Scientist: The target is an SMI1/KNR4 family protein from Erysipelothrix: MKSNYKKLIANLTNKGIIFAEGMSEYDFKIIEDKLNVIFPSQLKEFLSCGVPISKGFYNWKDLSNQNIEQIKQMIERPFLDILKEIENENYWCENWGEKPNDLEKAIKIYNSEYERAPKIIPFYSHRYIVGVANDKNMKILSIAGSDIICYSDNLESYLQIEFKIKEFDNSADCKNIPFWSNLIYD

The starting minibinder is: MPITREELLEIAQAWFRRHPEYAEPFPDPESQMREITIRALAKARRGRNEYAQELAARIEASQ

Predicted complex (target, then binder):
């Protein structure tokens, strides 16, 4: 696993991505505390080998208030964008039950559904990795409000495809992720 | 009729111009086109939007 990520980083470097030194366990503890997140194992292992700092990536070692606030905004963006669609565009996922006529009740149901959902963490642009323990369900999503797509089955495959190391084959399957699968496929 | 690669690229760039919060960063226009292709096919599977379904059908015909 780690040797695969070192090879991946070499390939990404050849594509022009700039890497800082990998994160230590101490680095992870600090940033996880500040952001109130738990890094999924694939992302943690990748970042322990090197931190991509090129445009679009998140500098997880930059503890400045400005950087932390920007990352927090991107973590919360899917929640807030879907909330706006519920409020302004009558968006509703069938799997949440019947949409209440009362907007306050609809928002309360949505908040509860989102709160119970597996957490997601952005790692490149509006690409998110799903924070689940089962490695097979640690999928990569592209999230534009309720317009959510299953981009890749894992972090390595995503990065290879995005940066032209590997051809896209549209084979990813995100069917077994609570909450998120319903938005992707519903 | 199948969509051409040039048409798909223009559609992708137009979509991201209308949605600037999602337009950057992408490493190149092929990445943008790939995202639009995936979104269009996903929407076609859900049967929700006639415009998206027509676009998806033209994209599928080109694949």
């Amino acid at each position: 696993m780690k040797s695969n990520y070192k090879k991946l980083i070499a390939n990404l470097t050849n594509k022009g991505i700039i890497f800082a030194e990998g994160m230590s366990e101490y680095d992870f503890k600090i940033i996880e505390d500040k952001l109130n997140v738990i890094f999924p194992s694939q992302l943690k292992e990748f970042l322990s080998c090197g931190v991509p700092i090129s445009k679009g990536f998140y500098n997880w070692k930059d503890l400045s208030n400005q950087n932390i606030e920007q990352i927090k905004q991107m973590i919360e963006r899917p929640f807030l964008d879907i909330l706006k669609e519920i409020e302004n565009e009558n968006y509703w996922c069938e799997n949440w039950g019947e949409k209440p006529n009362d907007l306050e009740k609809a928002i309360k149901i949505y908040n509860s559904e989102y709160e119970r959902a597996p957490k997601i963490i952005p790692f490149y642009s509006h690409r998110y990795i799903v924070g689940v323990a089962n490695d097979k369900n640690m999928k990569i999503l592209s999230i534009a409000g309720s317009d959510i797509i299953c981009y890749s089955d894992n972090l390595e495959s995503y990065l290879q495809i995005e940066f032209k190391i590997k051809e896209f084959d549209n084979s990813a399957d995100c069917k077994n992720i609570p909450f998120w699968s319903n938005l992707i496929y519903d | 009729m199948p969509i051409t690669r040039e048409e798909l690229l223009e559609i992708a760039q137009a979509w991201f111009r209308r949605h600037p919060e999602y337009a950057e960063p992408f490493p190149d226009p092929e990445s943008q086109m790939r995202e639009i292709t995936i979104r269009a096919l996903a929407k076609a599977r859900r049967g929700r939007n006639e415009y998206a379904q027509e676009l998806a059908a033209r994209i599928e015909a080109s694949q």

Colleague: Every structure here, and every gain, loss or tie in binding, is a computational estimate rather than a measurement.

Scientist: Binder loop residue E24 forms a salt bridge with target K55. I need a binder at least as good as the starting template. Is E24V predicted to clear that bar?

Colleague: Yes, it matches it. Valine gives up the salt bridge and rests against target Y124, while neighboring loop contacts rearrange. The gains and losses may cancel, and the template keeps E24.

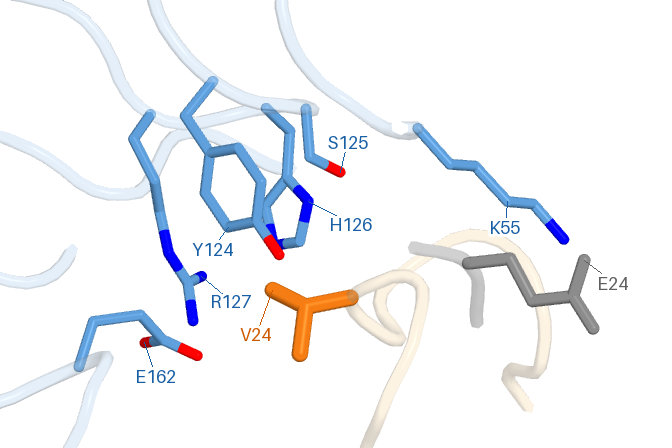
E24V is shown near target K55 and Y124, with the old side chain gray, the new one orange and target residues blue. Dashes in these pictures mark polar contacts in a single prediction; a bond that most other predictions lack is treated as absent in the text.

Scientist: R46, in the binder's second helix, hydrogen-bonds to the backbone of target I184. Is R46Y expected to bind worse?

Colleague: No, far better in the prediction. Tyrosine lies against target I149, I184 and Y185 and hydrogen-bonds to the backbone of C150. Its ring probably suits this hydrophobic patch better than a charged group, with the hydroxyl adding a polar anchor. This mutant becomes the template.

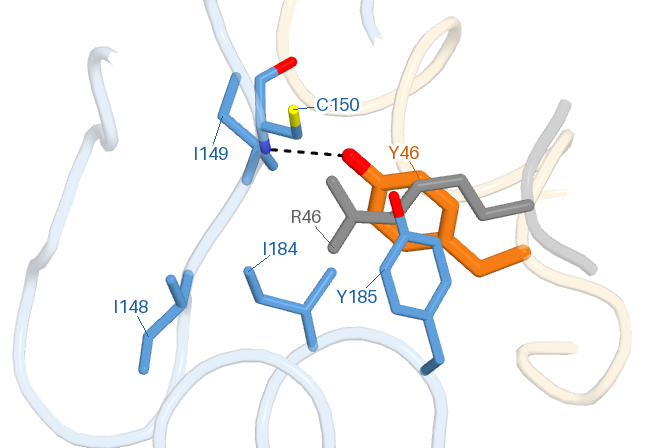
R46Y is shown with target I149, C150, I184 and Y185, the old binder overlaid on the new pose.

Scientist: Q63, at the binder's C-terminus, has no lasting contact with the target. Would Q63R be predicted to bind more weakly or more strongly?

Colleague: Probably neither; they come out roughly equal. Arginine finds no steady partner either, presumably because this end lies away from the interface. Q63 stays.

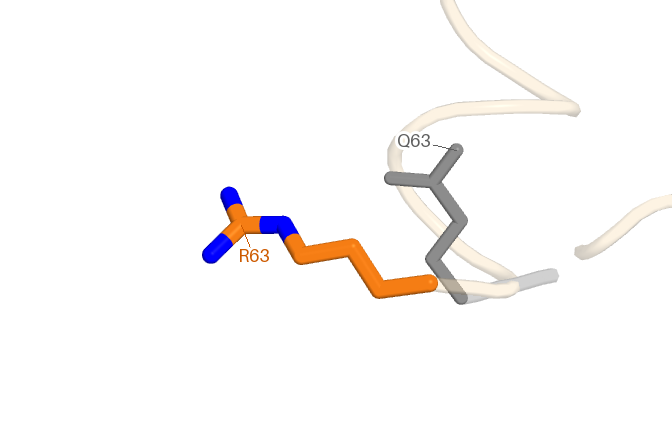
Q63R is shown with no target residue close enough to draw.

Scientist: W15, in the binder's first helix, touches target H126 and A144 and hydrogen-bonds to D147. True or false: W15R strengthens predicted binding.

Colleague: False; modelled binding gets weaker. Arginine forms a salt bridge with target D147, hydrogen-bonds to S142 and touches A144 and I149, but it leaves H126 and the pose shifts. The broad tryptophan ring may seat the binder in a way that new polar contacts cannot replace. W15 stays.

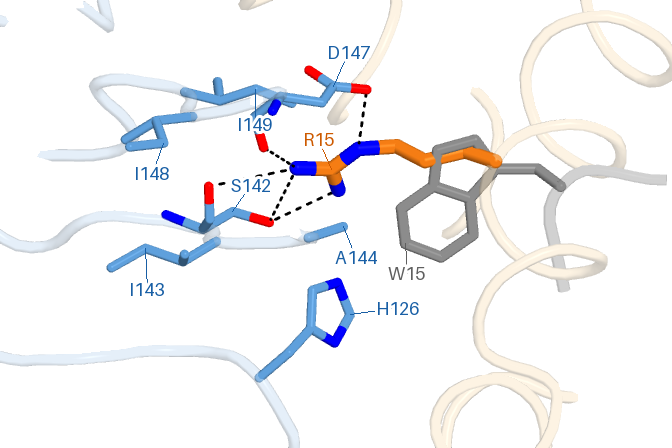
W15R is shown among target H126, S142, A144, D147 and I149.

Scientist: K43, in the binder's second helix, pairs with target D147 and leans on I149. What happens to binding in the K43L mutant?

Colleague: It is predicted to go down. Leucine still touches target I149, but the salt bridge disappears, and binder R39 loses its hydrogen bonds to target S142. Hydrophobic contact alone seems insufficient beside this acidic site, so K43 remains.

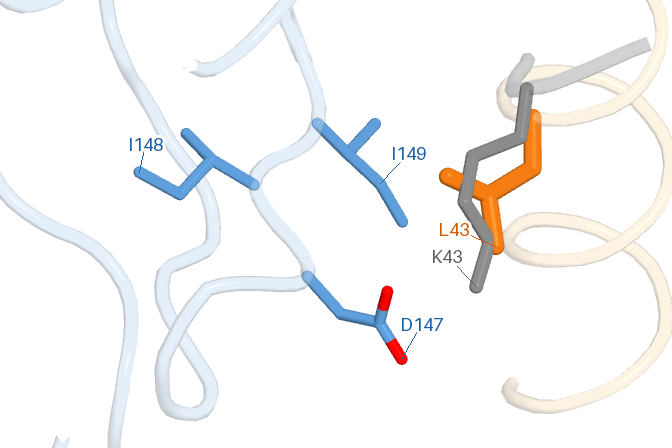
K43L is shown beside target D147, I148 and I149.

Scientist: Binder loop residue P27 has no steady target contact in this template. Is P27D expected to be at least as good?

Colleague: Yes, and it surpasses the template. Aspartate forms a salt bridge with target K55, so the gain plausibly comes from giving that lysine an oppositely charged partner. The template now carries R46Y/P27D.

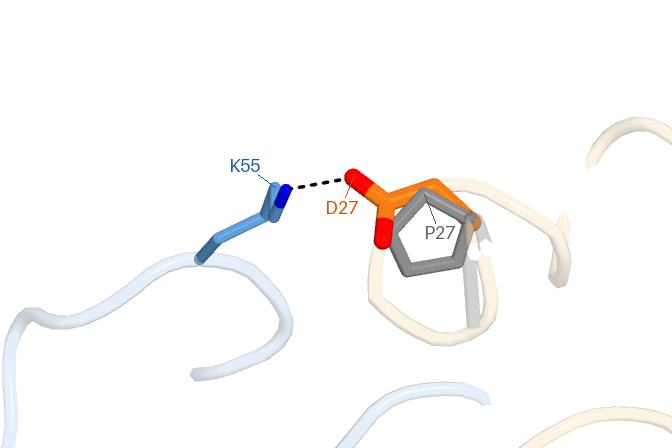
P27D is shown with target K55.

Scientist: R39, in the binder's second helix, forms a salt bridge with target D147, hydrogen-bonds to S142 and to both residues' backbones, and touches I149. It also sits near the target's positive R127. Is R39H going to bind worse?

Colleague: Yes, it is predicted to be worse. Histidine hydrogen-bonds to target D147 and touches I149, but loses the salt bridge and the bonds to S142 and the backbone. Arginine's reach and charge apparently outweigh any repulsion. R39 stays.

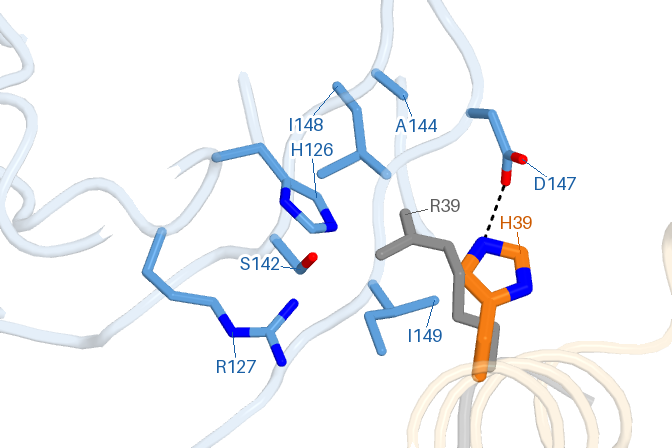
R39H is shown near target R127, S142, D147 and I149.

Scientist: Binder L41, on the same helix, rests on target F168, and its backbone hydrogen-bonds to target N170. Would modelled binding be weaker or stronger with L41Y?

Colleague: Probably neither. Tyrosine keeps the backbone bond and loses the contact with target F168, which suggests that this contact contributes little. The template is unchanged.

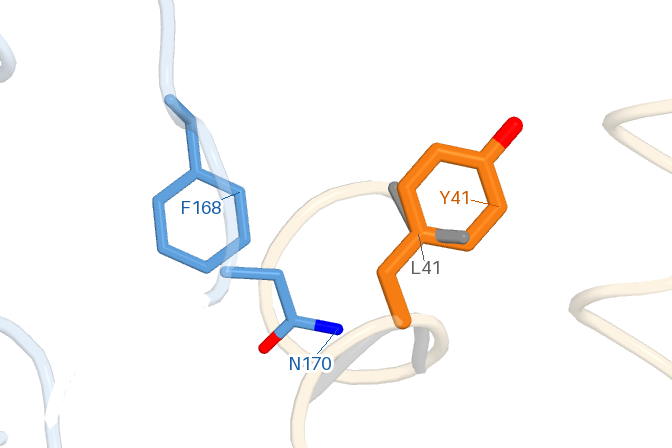
L41Y is shown beside target F168 and N170.

Scientist: Binder loop residue R48 lies against target D186. True or false: R48A strengthens predicted binding.

Colleague: False; it is essentially unchanged. Alanine makes no lasting target contact, while binder R45 picks up one with target S171. The arginine at 48 looks dispensable, though the template retains it.

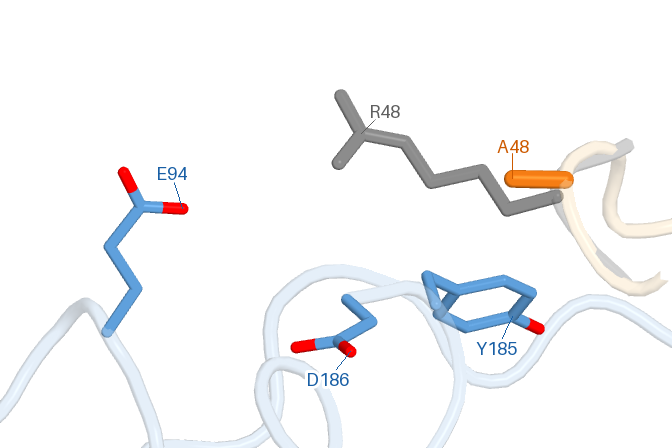
R48A is shown near target E94, Y185 and D186.

Scientist: Back to binder L41, with its side chain on target F168 and its backbone bonded to N170. What happens to binding with L41K?

Colleague: It is expected to stay put. Like tyrosine, lysine keeps only the backbone bond, which needs no particular side chain and may explain the tolerance here. L41 stays.

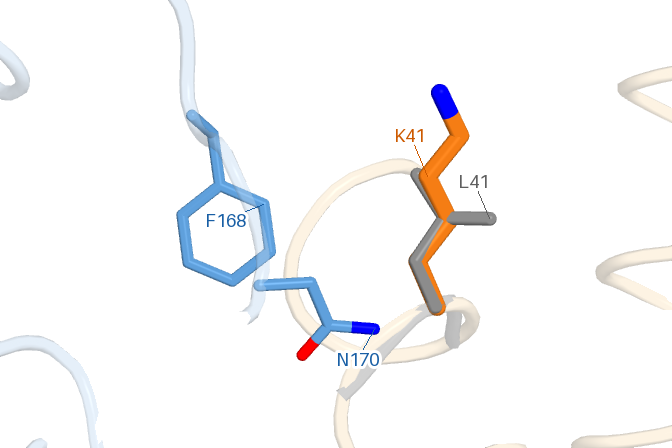
L41K is shown beside target F168 and N170.

Scientist: Binder loop residue D27 pairs with target K55. Does D27E at least equal the template in the predictions?

Colleague: Yes, it matches it. Glutamate keeps the salt bridge, suggesting that negative charge matters more than exact length. The template keeps D27.

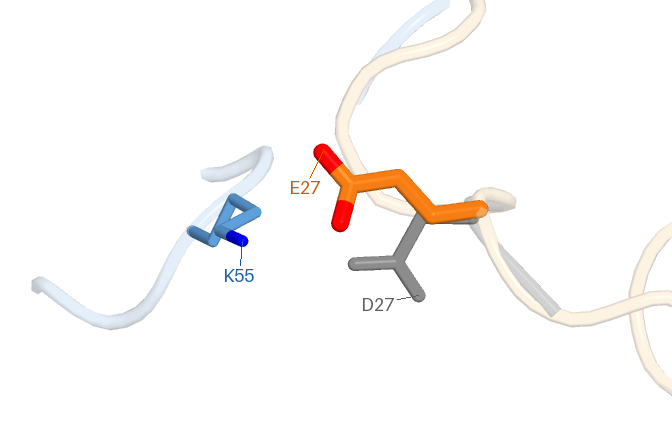
D27E is shown with target K55.

Scientist: Binder R48 touches target D186 from its loop. Is R48K expected to bind worse?

Colleague: No, about equally. Lysine keeps that contact and adds a hydrogen bond to the same residue's backbone. Since alanine also ties, this position probably contributes little. R48 remains.

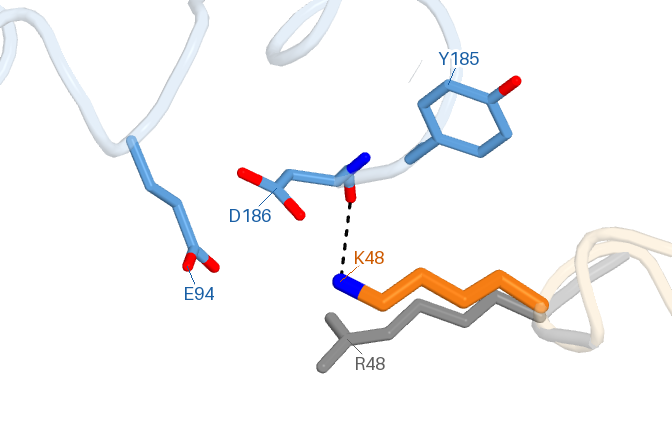
R48K is shown near target E94, Y185 and D186.

Scientist: I38, in the binder's second helix, nestles against target Y151 and F168. Would I38L bind more weakly than the template, or more strongly?

Colleague: Far more weakly, by the prediction. Leucine touches both rings too, although binder Y46 loses contact with target I149. The contacts hardly explain so large a drop; perhaps isoleucine's branching gives a fit that leucine cannot reproduce. I38 stays.

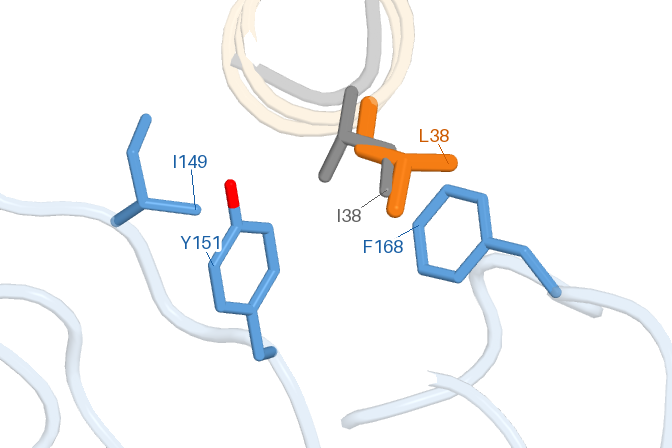
I38L is shown among target I149, Y151 and F168.

Scientist: Binder loop residue H19 sits against target A144. True or false: H19V strengthens computed binding.

Colleague: False; it is essentially unchanged. Valine only grazes target R77 and A144, so close contact here seems optional. The template keeps H19.

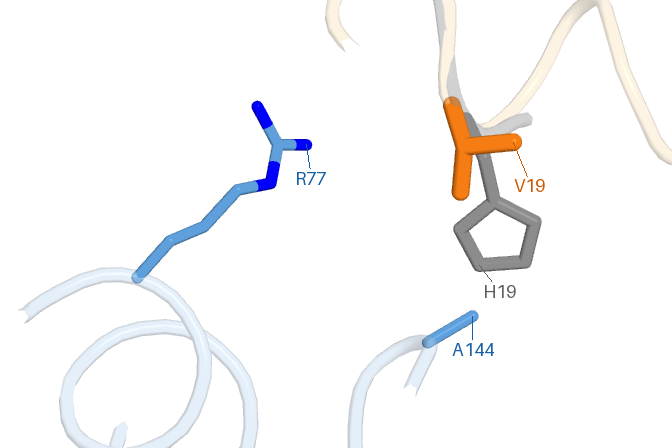
H19V is shown beside target R77 and A144.

Scientist: Binder loop residue Y22 touches target M74, R77, S125, H126 and A144, and its backbone hydrogen-bonds to S125. What happens to binding with Y22V?

Colleague: It is predicted to hold steady. Valine retains only the backbone bond and the contact with target H126. The ring's wide footprint apparently adds little, but Y22 stays in the template.

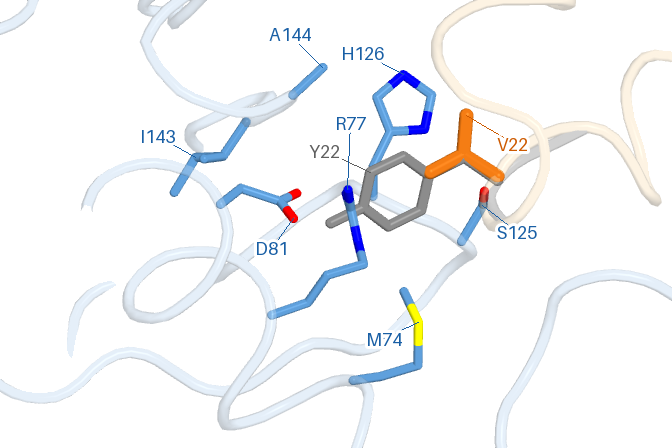
Y22V is shown among target M74, R77, S125, H126 and A144.

Scientist: Binder loop residue P25 fits against target K55, G56, Y124 and S125. Is P25F predicted to be at least as good as the template?

Colleague: No, it falls far short. Phenylalanine touches only target S125, and binder Y22 loses its contacts with target M74 and S125, including the backbone bond. Compact, rigid proline may hold the loop in a shape that a bulky ring disrupts. P25 stays.

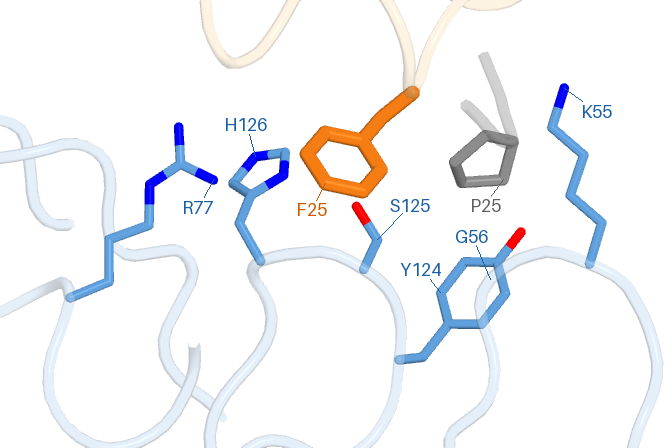
P25F is shown near target K55, G56, Y124 and S125.

Scientist: P25Y replaces that same binder proline, which lies against target K55, G56, Y124 and S125. Is this mutant going to bind worse?

Colleague: Yes, far worse in the prediction, so it is not carried forward. Its pose is too uncertain to assign contacts, though it may share phenylalanine's trouble with bulk and loop shape.

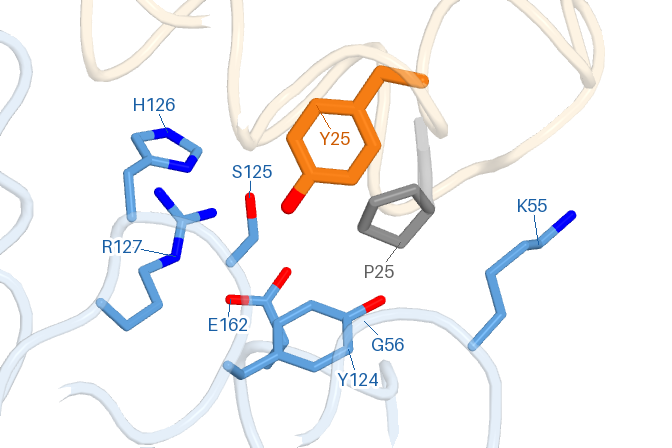
P25Y is overlaid on the earlier design's pose, near target K55, G56, Y124 and S125.

Scientist: Which design comes out best overall?

Colleague: R46Y/P27D, which is predicted to bind far better than the starting design and has a confidently modelled interface: MPITREELLEIAQAWFRRHPEYAEPFDDPESQMREITIRALAKARYGRNEYAQELAARIEASQ

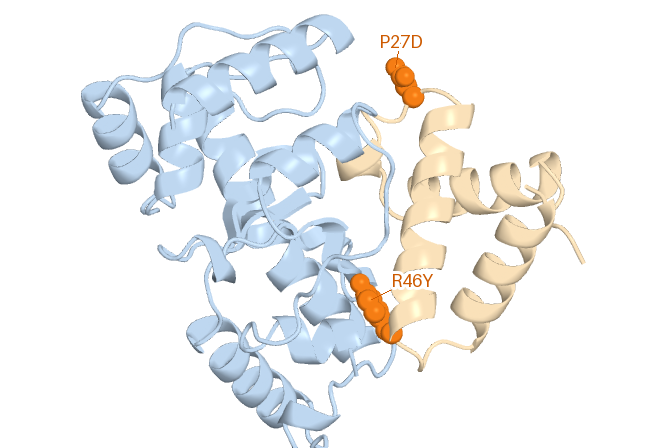
The final complex is shown with the target pale blue, the binder pale orange and the R46Y/P27D side chains as orange spheres.

Scientist: So what does this target want from a binder?

Colleague: On the binder's second helix, the predictions favor tyrosine at 46 for the target's I149, I184 and Y185 patch, and isoleucine at 38 against target Y151 and F168. They favor long, positive side chains at binder 39 and 43, facing target D147. Elsewhere on the binder, they prefer tryptophan at 15, proline at 25 and either acidic residue at 27 to pair with target K55.

Binder positions 19, 22, 24, 41, 48 and 63 tolerate the mutations tried, with no predicted gain. The predictions argue against replacing binder W15 with arginine or giving up the charges at 39 and 43, and most strongly against bulky aromatics at 25 or even the seemingly mild switch to leucine at 38.